# Side-chain changes in a minibinder for a polyketide cyclase / dehydrase family protein

The target was a Microbacteriaceae protein annotated as "polyketide cyclase / dehydrase and lipid transport", or possibly one domain of it.

Target sequence: MIEIARVTRTSTAPGSRFFERWCDLPSHPEWAPSMEYFVLDGPFALGATGRSRAVGGAETRFTVTRVGPGWSYADTTDLDGASLTVLHEAVDGEHGTTVTLTGLLDGDPAAVPGEALRVAFERDLESLTALLESVSPA

Starting binder sequence: MERARELLREIERLAREIPNFSERNLAIYLYYYNRIRRGGPGEESEEENREAEEALEEIVADLRRELAQ

This is the structural model for those sequences.
């Protein structure tokens, strides 16, 4: 498993608010406009499965592979010849919350372009951070 | 359910200091997190509410014992 992307951002919003949004998978299109849908097959749980689709893209299947209560979430998506794990972390600190997205690839290293993934992570975090901060700092 | 919400928050605070939960404790936490955070008006019995509090209190106790070692 190889790290192919990592993006970090600070926020004034608490980490638990990031955890809540990450775990509410059907709500992801509200802050990730490239996503058409994100659907769970059943209740949110470690090992839960589902499907997602980017606008104009193919449906993929994912599994919830890590949950740290209140601060961490990961999913692992089946790709042809590989799997991509996206680790989501939000750690509260004295200077605000440090929010990190990490892309980990297992299998063919050419299956996911790391640069494209990093750009997507940057957009996702910028949008979600702005959403959560627009309620608090106003 | 106010007590149960408080227990969920305590579990979340303790989780920052413990690298991994047991899979059993995590499953119990998520079961009640989903029910409390995503539940609508329900016909919850007093027995069901007590069961939630007892289960979550056991998780808190487990985590505190682990940290005290």
């Amino acid at each position: 498993m190889i790290e192919i992307a990592r993006v970090t951002r600070t926020s004034t919003a608490p980490g638990s608010r990031f955890f809540e949004r990450w775990c509410d998978l059907p709500s992801h299109p509200e802050w990730a406009p490239s996503m058409e849908y994100f659907v769970l097959d059943g209740p949110f749980a470690l090992g839960a499965t589902g499907r997602s689709r980017a606008v104009g893209g193919a449906e993929t299947r994912f599994t919830v592979t890590r949950v740290g209560p209140g601060w961490s979430y990961a999913d692992t998506t089946d790709l042809d010849g590989a799997s991509l794990t996206v680790l989501h972390e939000a750690v509260d600190g004295e200077h605000g919350t440090t929010v990190t997205l990490t892309g980990l690839l297992d299998g063919d290293p050419a299956a996911v372009p790391g640069e494209a993934l990093r750009v997507a992570f940057e957009r996702d975090l910028e949008s979600l951070t702005a959403l959560l901060e627009s309620v608090s700092p106003a | 359910m106010e007590r149960a919400r408080e227990l969920l928050r305590e579990i979340e605070r303790l989780a920052r200091e413990i690298p991994n939960f047991s899979e059993r404790n995590l499953a119990i936490y998520l079961y009640y997190y989903n029910r409390i955070r995503r539940g609508g008006p329900g016909e919850e019995s007093e027995e069901e509410n007590r069961e939630a509090e007892e289960a979550l209190e056991e998780i808190v106790a487990d985590l505190r014992r682990e940290l005290a070692q």

All structures and effects on binding described here were predicted by computer, and none was measured.

## Trial 1: L to N at position 26, Y to K at position 31

The variant was predicted to bind worse than the starting design, which remained the reference. In the binder's second helix, L26 had rested against target L46, V67 and P69, while Y31 had no lasting contact. The variant could not be placed reliably on the target. A polar amide is a poor match for three nonpolar side chains, making N26 the likelier cause, though it was not tested alone.

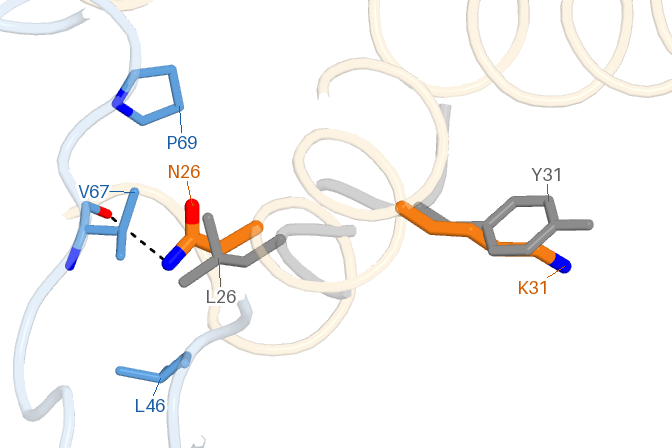
L to N at position 26 and Y to K at 31 near target L46, V67 and P69, with old side chains gray, new ones orange and target residues blue. These views use one predicted model apiece and draw its polar contacts as dashes; some don't hold up in repeat predictions, and the text doesn't count them.

## Trial 2: E to L at position 12, F to R at 21, Y to F at 33, R to N at 37

These changes were expected to reduce affinity and were dropped. Binder E12, in the first helix, had touched target P69 and G70, and the loop residue F21 also met P69. In the second helix, Y33 lay against target F19 and R37 formed a salt bridge with target E20. The variant's binding geometry was uncertain. Losing the ring at 21 or the charge at 37 could each have contributed.

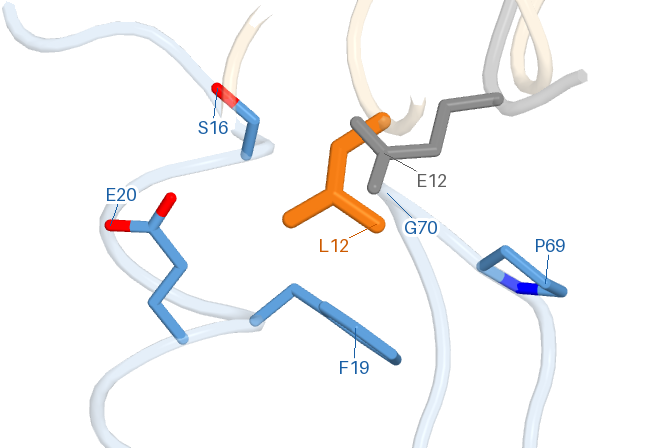
E to L at position 12, with target S16, F19, E20, P69 and G70.

## Trial 3: E to K at position 12, A to R at 15

The predicted effect was negative, so the reference stood. Both first-helix residues had contacted target P69, with E12 also reaching G70, and no dependable complex emerged after the changes. Arginine may have been too large for the space alanine occupied, although the charge reversal at 12 could also have mattered.

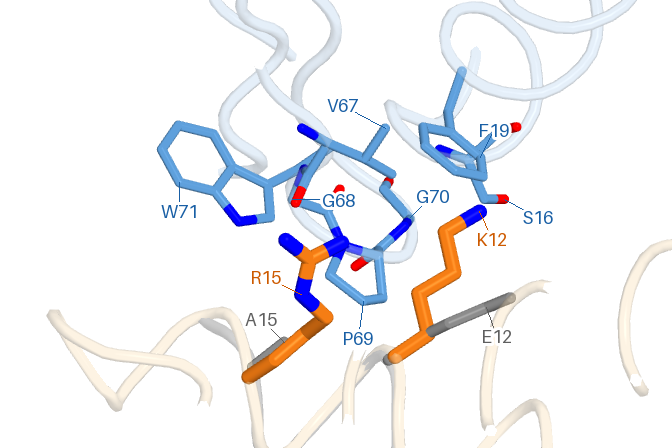
A to R at position 15 and E to K at 12, overlaid on the earlier pose near target V67, P69, G70 and W71.

## Trial 4: S to D at position 22, Y to F at 33

This pair was predicted to boost binding, and the variant became the reference. The binder's loop position 22 made no persistent contact as either residue. At 33, tyrosine had touched only target F19, whereas phenylalanine met F19, E20 and C23. Removing the hydroxyl may have let the ring settle more closely, but a contribution from D22 could not be excluded. F33 had also appeared in trial 2, where the accompanying changes presumably outweighed any benefit.

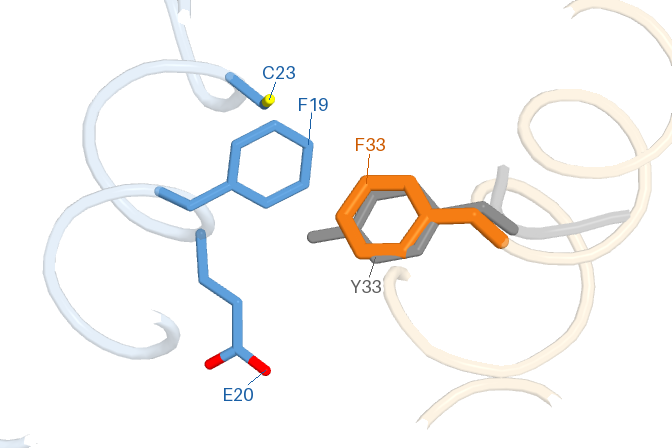
Y to F at position 33, with target F19, E20 and C23.

## Trial 5: L to P at position 30, R to I at 37

The variant was predicted to bind much worse and was set aside. Binder L30 had packed against target F44, A45 and V67, and R37 had paired with target E20. No convincing arrangement was found for the new complex. Proline lacks the backbone NH that a helix needs and may have distorted the second helix, while isoleucine cannot form a salt bridge.

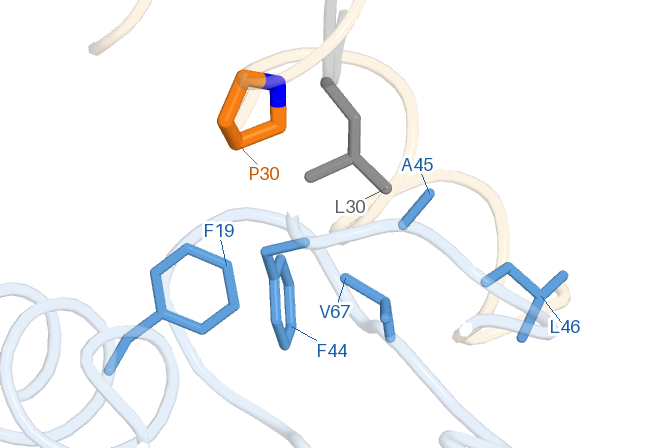
L to P at position 30, overlaid on the earlier pose near target F44, A45 and V67.

## Trial 6: E to Y at position 12, R to T at 16, F to M at 21, R to H at 38

A large loss of affinity was expected, and the reference was kept. Binder R16 had lain against target W71 and formed a salt bridge with D92, while R38 had paired with target D24 and hydrogen-bonded to the backbone of C23. Binder E12 and F21 had both touched target P69. With so many contacts altered and the resulting pose unresolved, no single change could be blamed.

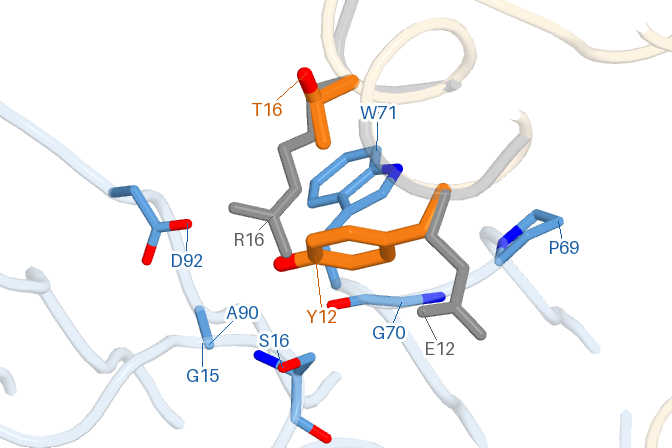
E to Y at position 12 and R to T at 16, overlaid on the earlier pose near target P69, G70, W71 and D92.

## Trial 7: F to Y at position 21, Y to Q at 29, F to N at 33, R to N at 38

Together these were predicted to diminish binding sharply, and none was retained. Binder F21 had met target P69, Y29 had spanned F19 and P69, and F33 had covered F19, E20 and C23. Binder R38 had paired with target D24. The variant had no well-defined position on the target, plausibly because the amides at 29 and 33 offered little of the broad nonpolar surface that the rings had supplied.

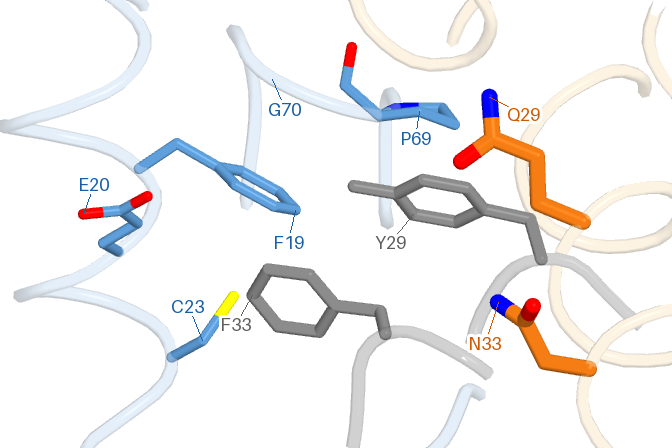
F to N at position 33 and Y to Q at 29, overlaid on the earlier pose near target F19, E20, C23 and P69.

## Trial 8: A to M at position 15, R to E at 16

The predicted effect was strongly negative, leaving the reference unchanged. Binder A15 had sat against target P69, and R16 against target W71 and D92. The new pose was unreliable, but the chemistry suggested two liabilities: glutamate would repel D92 where arginine had attracted it, and methionine could crowd P69.

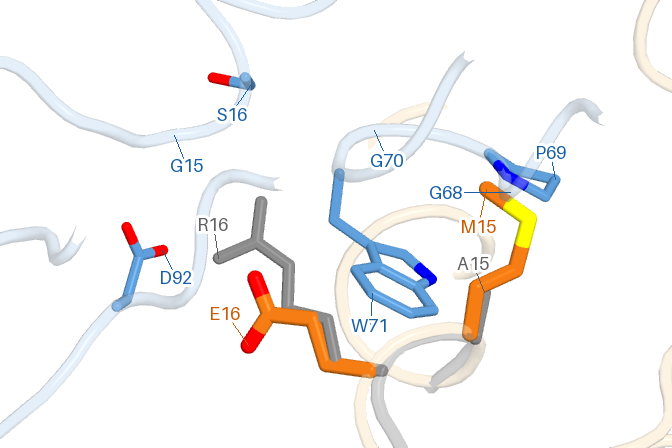
R to E at position 16 and A to M at 15, overlaid on the earlier pose near target P69, W71 and D92.

## Trial 9: E to I at position 12, F to L at 21, L to M at 26, Y to H at 29

This variant was predicted to bind far worse and was discarded. All four original binder residues had touched target P69, and once they were replaced no clear binding mode remained. Since three of the replacements were nonpolar, the result suggested that hydrophobicity alone was insufficient and that shape around the proline mattered too.

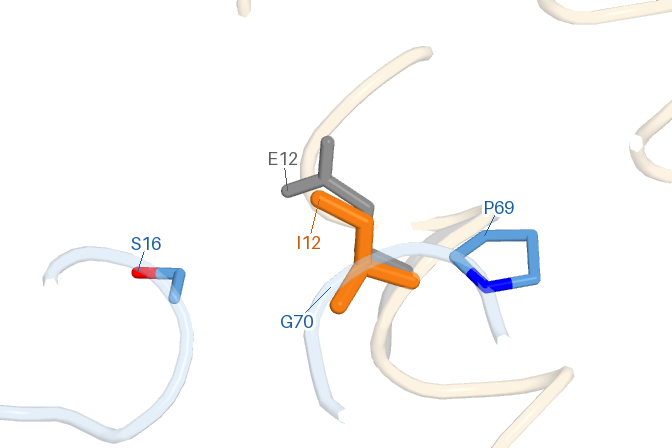
E to I at position 12, overlaid on the earlier pose near target S16, P69 and G70.

## Trial 10: R to L at position 38

This single change was expected to enhance affinity and entered the reference. Late in the binder's second helix, arginine had formed a salt bridge with target D24 and a hydrogen bond to the backbone of C23. Leucine gave up both but packed against the same two residues. Exposed salt bridges often yield little once the costs of shedding water and ordering a long side chain are paid, so compact nonpolar contact may have been the better exchange. Histidine and asparagine had been tried here only alongside other changes, which prevented a direct comparison.

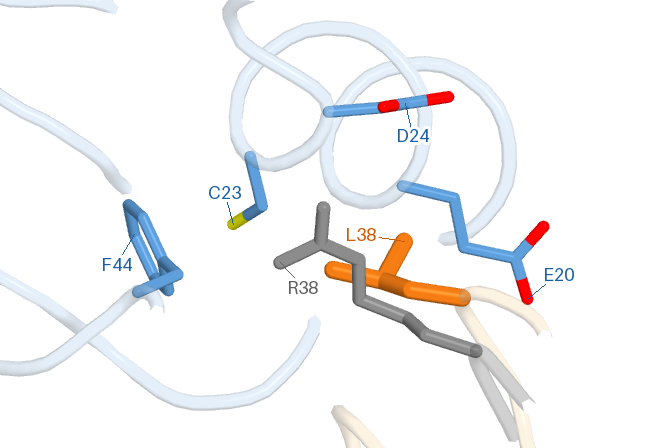
R to L at position 38, with target E20, C23, D24 and F44.

## Trial 11: A to L at position 15, L to I at 26

Binding was predicted to diminish greatly, so neither change was adopted. Binder A15 had touched target P69, and L26 had fitted against L46, V67 and P69. Although both positions stayed nonpolar, the complex could no longer be modelled with confidence. Extra bulk at 15, or isoleucine's branching close to the backbone at 26, may have spoiled a tight fit.

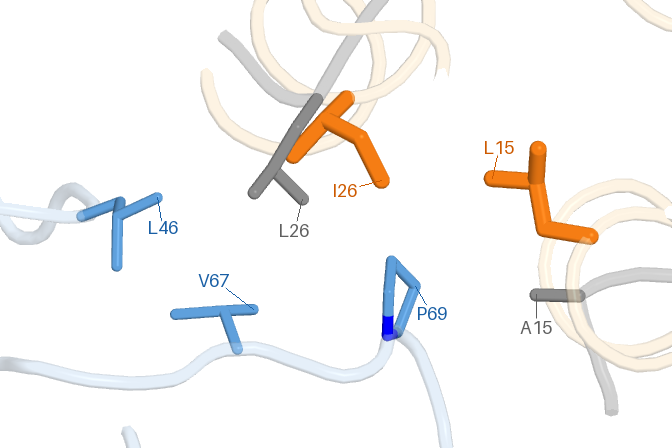
L to I at position 26 and A to L at 15, with target L46, V67 and P69.

## Trial 12: E to K at position 12, F to M at 21, L to A at 26, L to K at 30

The predicted effect was again strongly negative, and the reference held. Binder E12 and F21 had bordered target P69, while the two leucines had covered a patch comprising target F44, A45, L46, V67 and P69. The variant's placement was doubtful. Alanine probably left a gap over this patch, and lysine would have brought a charge to a nonpolar surface.

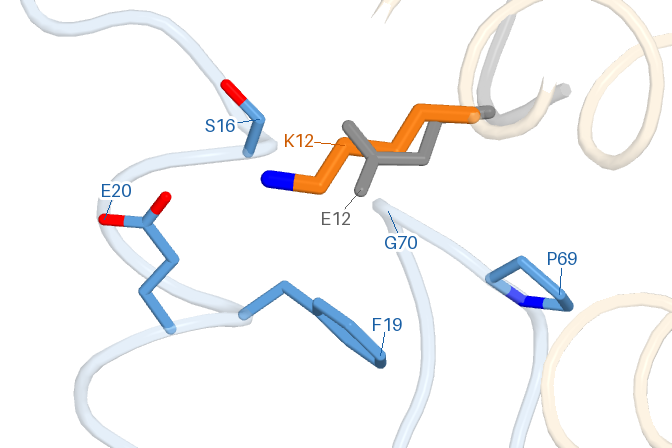
E to K at position 12, overlaid on the earlier pose near target S16, F19, E20, P69 and G70.

## Trial 13: E to R at position 17, N to E at 20, E to M at 44, N to I at 49

The variant was predicted to bind better and took over as the reference. Binder position 17 lay in the first helix, 20 and 44 in loops, and 49 in the third helix. None contacted the target consistently before or after, so the contacts did not explain the gain. An effect on the binder's own fold was one possibility.

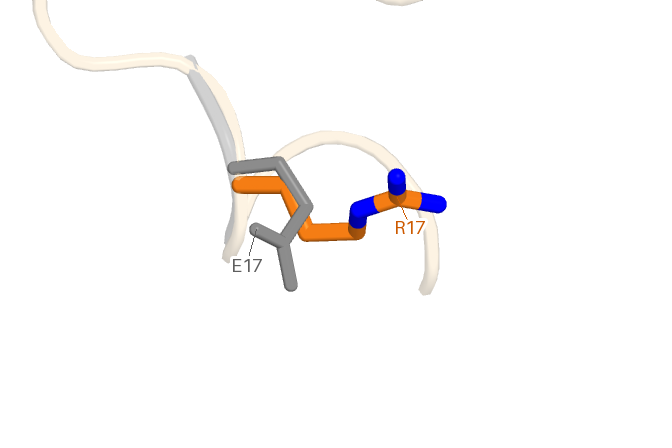
E to R at position 17, with no target residue close enough to be drawn.

## Trial 14: R to K at position 37, P to G at 41

The predicted effect was neutral, and the reference was retained. Binder K37 preserved the salt bridge to target E20, though not arginine's additional packing against it. Loop position 41 stayed out of regular contact. Either positive side chain appeared able to serve this acidic partner.

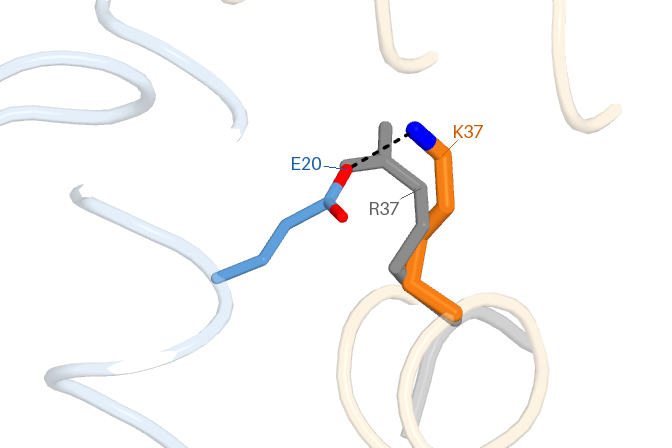
R to K at position 37, with target E20.

## Trial 15: R to K at position 37, G to E at 42

Affinity was expected to stay about the same, so this pair was also passed over. Here binder K37 both paired with and packed against target E20, as arginine had. Neither residue at loop position 42 engaged the target steadily.

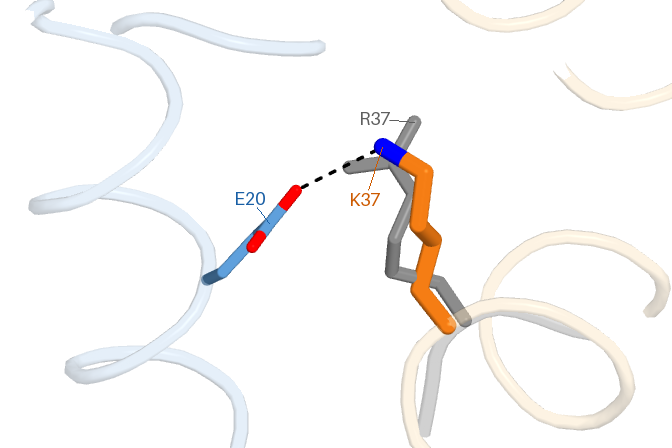
R to K at position 37, beside target E20.

## Trial 16: E to D at position 23

The variant was predicted to bind about as well as the reference and did not replace it. The change shortened a side chain at the start of the binder's second helix while keeping its charge. Neither form made a sustained contact with the target, consistent with the lack of effect.

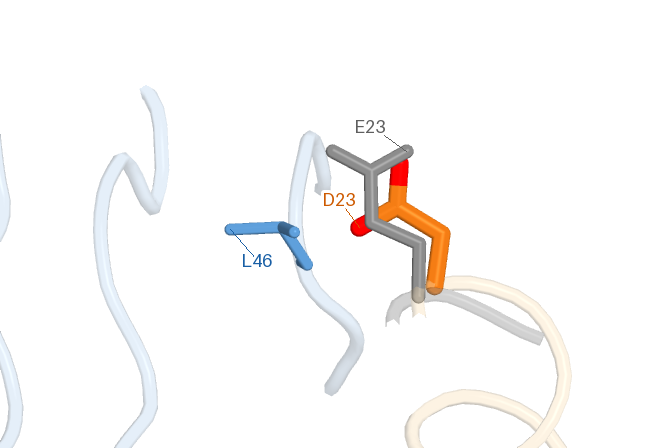
E to D at position 23, with target L46.

## Trial 17: I to L at position 18, A to D at 27, Y to E at 31, R to K at 37

Predicted binding was essentially unchanged, and the reference stayed. Binder K37 again reproduced arginine's contacts with target E20. Loop position 18 and second-helix positions 27 and 31 had no stable target contacts in either design, which may explain why two added negative charges were tolerated.

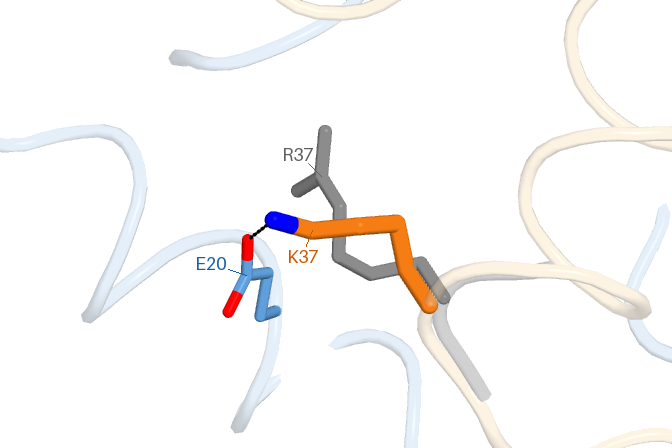
R to K at position 37, next to target E20.

## Trial 18: Y to L at position 29, L to F at 30, F to M at 33, N to K at 34

These changes were expected to reduce affinity substantially and were not kept. Binder Y29 and F33 had shared target F19, L30 had met F44, A45 and V67, and N34 had packed against F44 and hydrogen-bonded to its backbone. No trustworthy pose resulted. Reshaping this face of the second helix probably disturbed both the packing and the hydrogen bond, though their shares could not be separated.

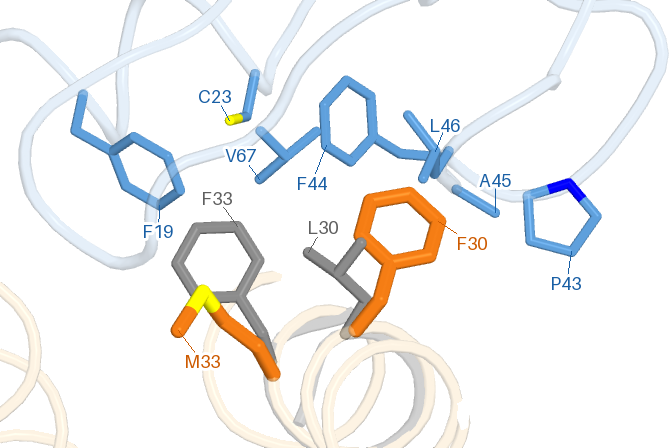
L to F at position 30 and F to M at 33, overlaid on the earlier pose near target F19, C23, F44, A45 and V67.

## Trial 19: Y to E at position 31, P to G at 41, G to E at 42, E to A at 66

The combination was predicted to boost binding and became the reference. None of these binder positions held a steady contact before or after, so the contacts offered no explanation. The first three changes had each appeared in a neutral trial, always with lysine at 37. Only A66, in the third helix, was new, but it was not tested alone and could not be given the credit.

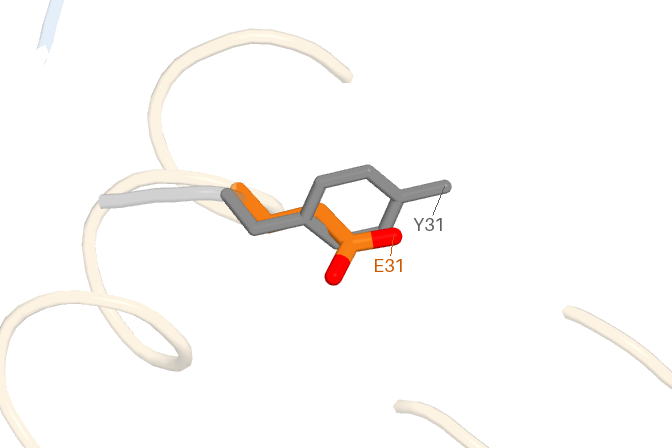
Y to E at position 31, with no target residue near enough to be drawn.

## The final design

The best design carried the changes from trials 4, 10, 13 and 19. It was predicted to bind far better than the starting design, with a confidently modelled interface.

Final binder sequence: MERARELLREIERLARRIPEFDERNLAIYLEYFNRIRLGGGEEMSEEEIREAEEALEEIVADLRRALAQ

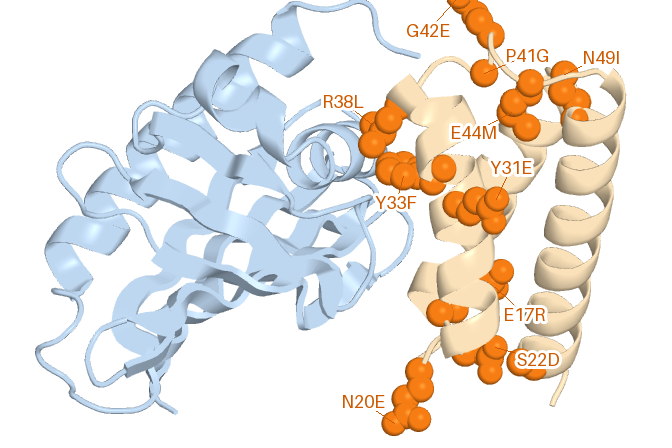
The final complex, with the target pale blue, the binder pale orange and side chains that differ from the start as orange spheres.

## What the predictions favored at this target

The predictions favored a close fit around target P69, supplied by binder E12, a small A15, aromatic F21 and Y29, and L26. Leucines at binder positions 26 and 30 covered the adjoining nonpolar patch of target F44, A45, L46 and V67. Phenylalanine at 33 joined Y29 against target F19, and the amide of binder N34 hydrogen-bonded to the backbone of target F44.

Two acidic target residues were matched by positive side chains: D92 by binder R16, and E20 by arginine or lysine at binder position 37. Target D24 did not need a salt bridge, since leucine at 38 was preferred to arginine and still touched D24 in the final design.

The changes to avoid, judged from combinations rather than individual tests, were added bulk at 15, loss of the positive charge at 16 or 37, loss of the rings at 29 and 33, and polar residues or proline in place of the leucines at 26 and 30. Even nonpolar replacements around target P69 accompanied predicted losses. Positions without steady target contact were much more tolerant, and some combinations there improved predicted binding for reasons the contacts did not reveal.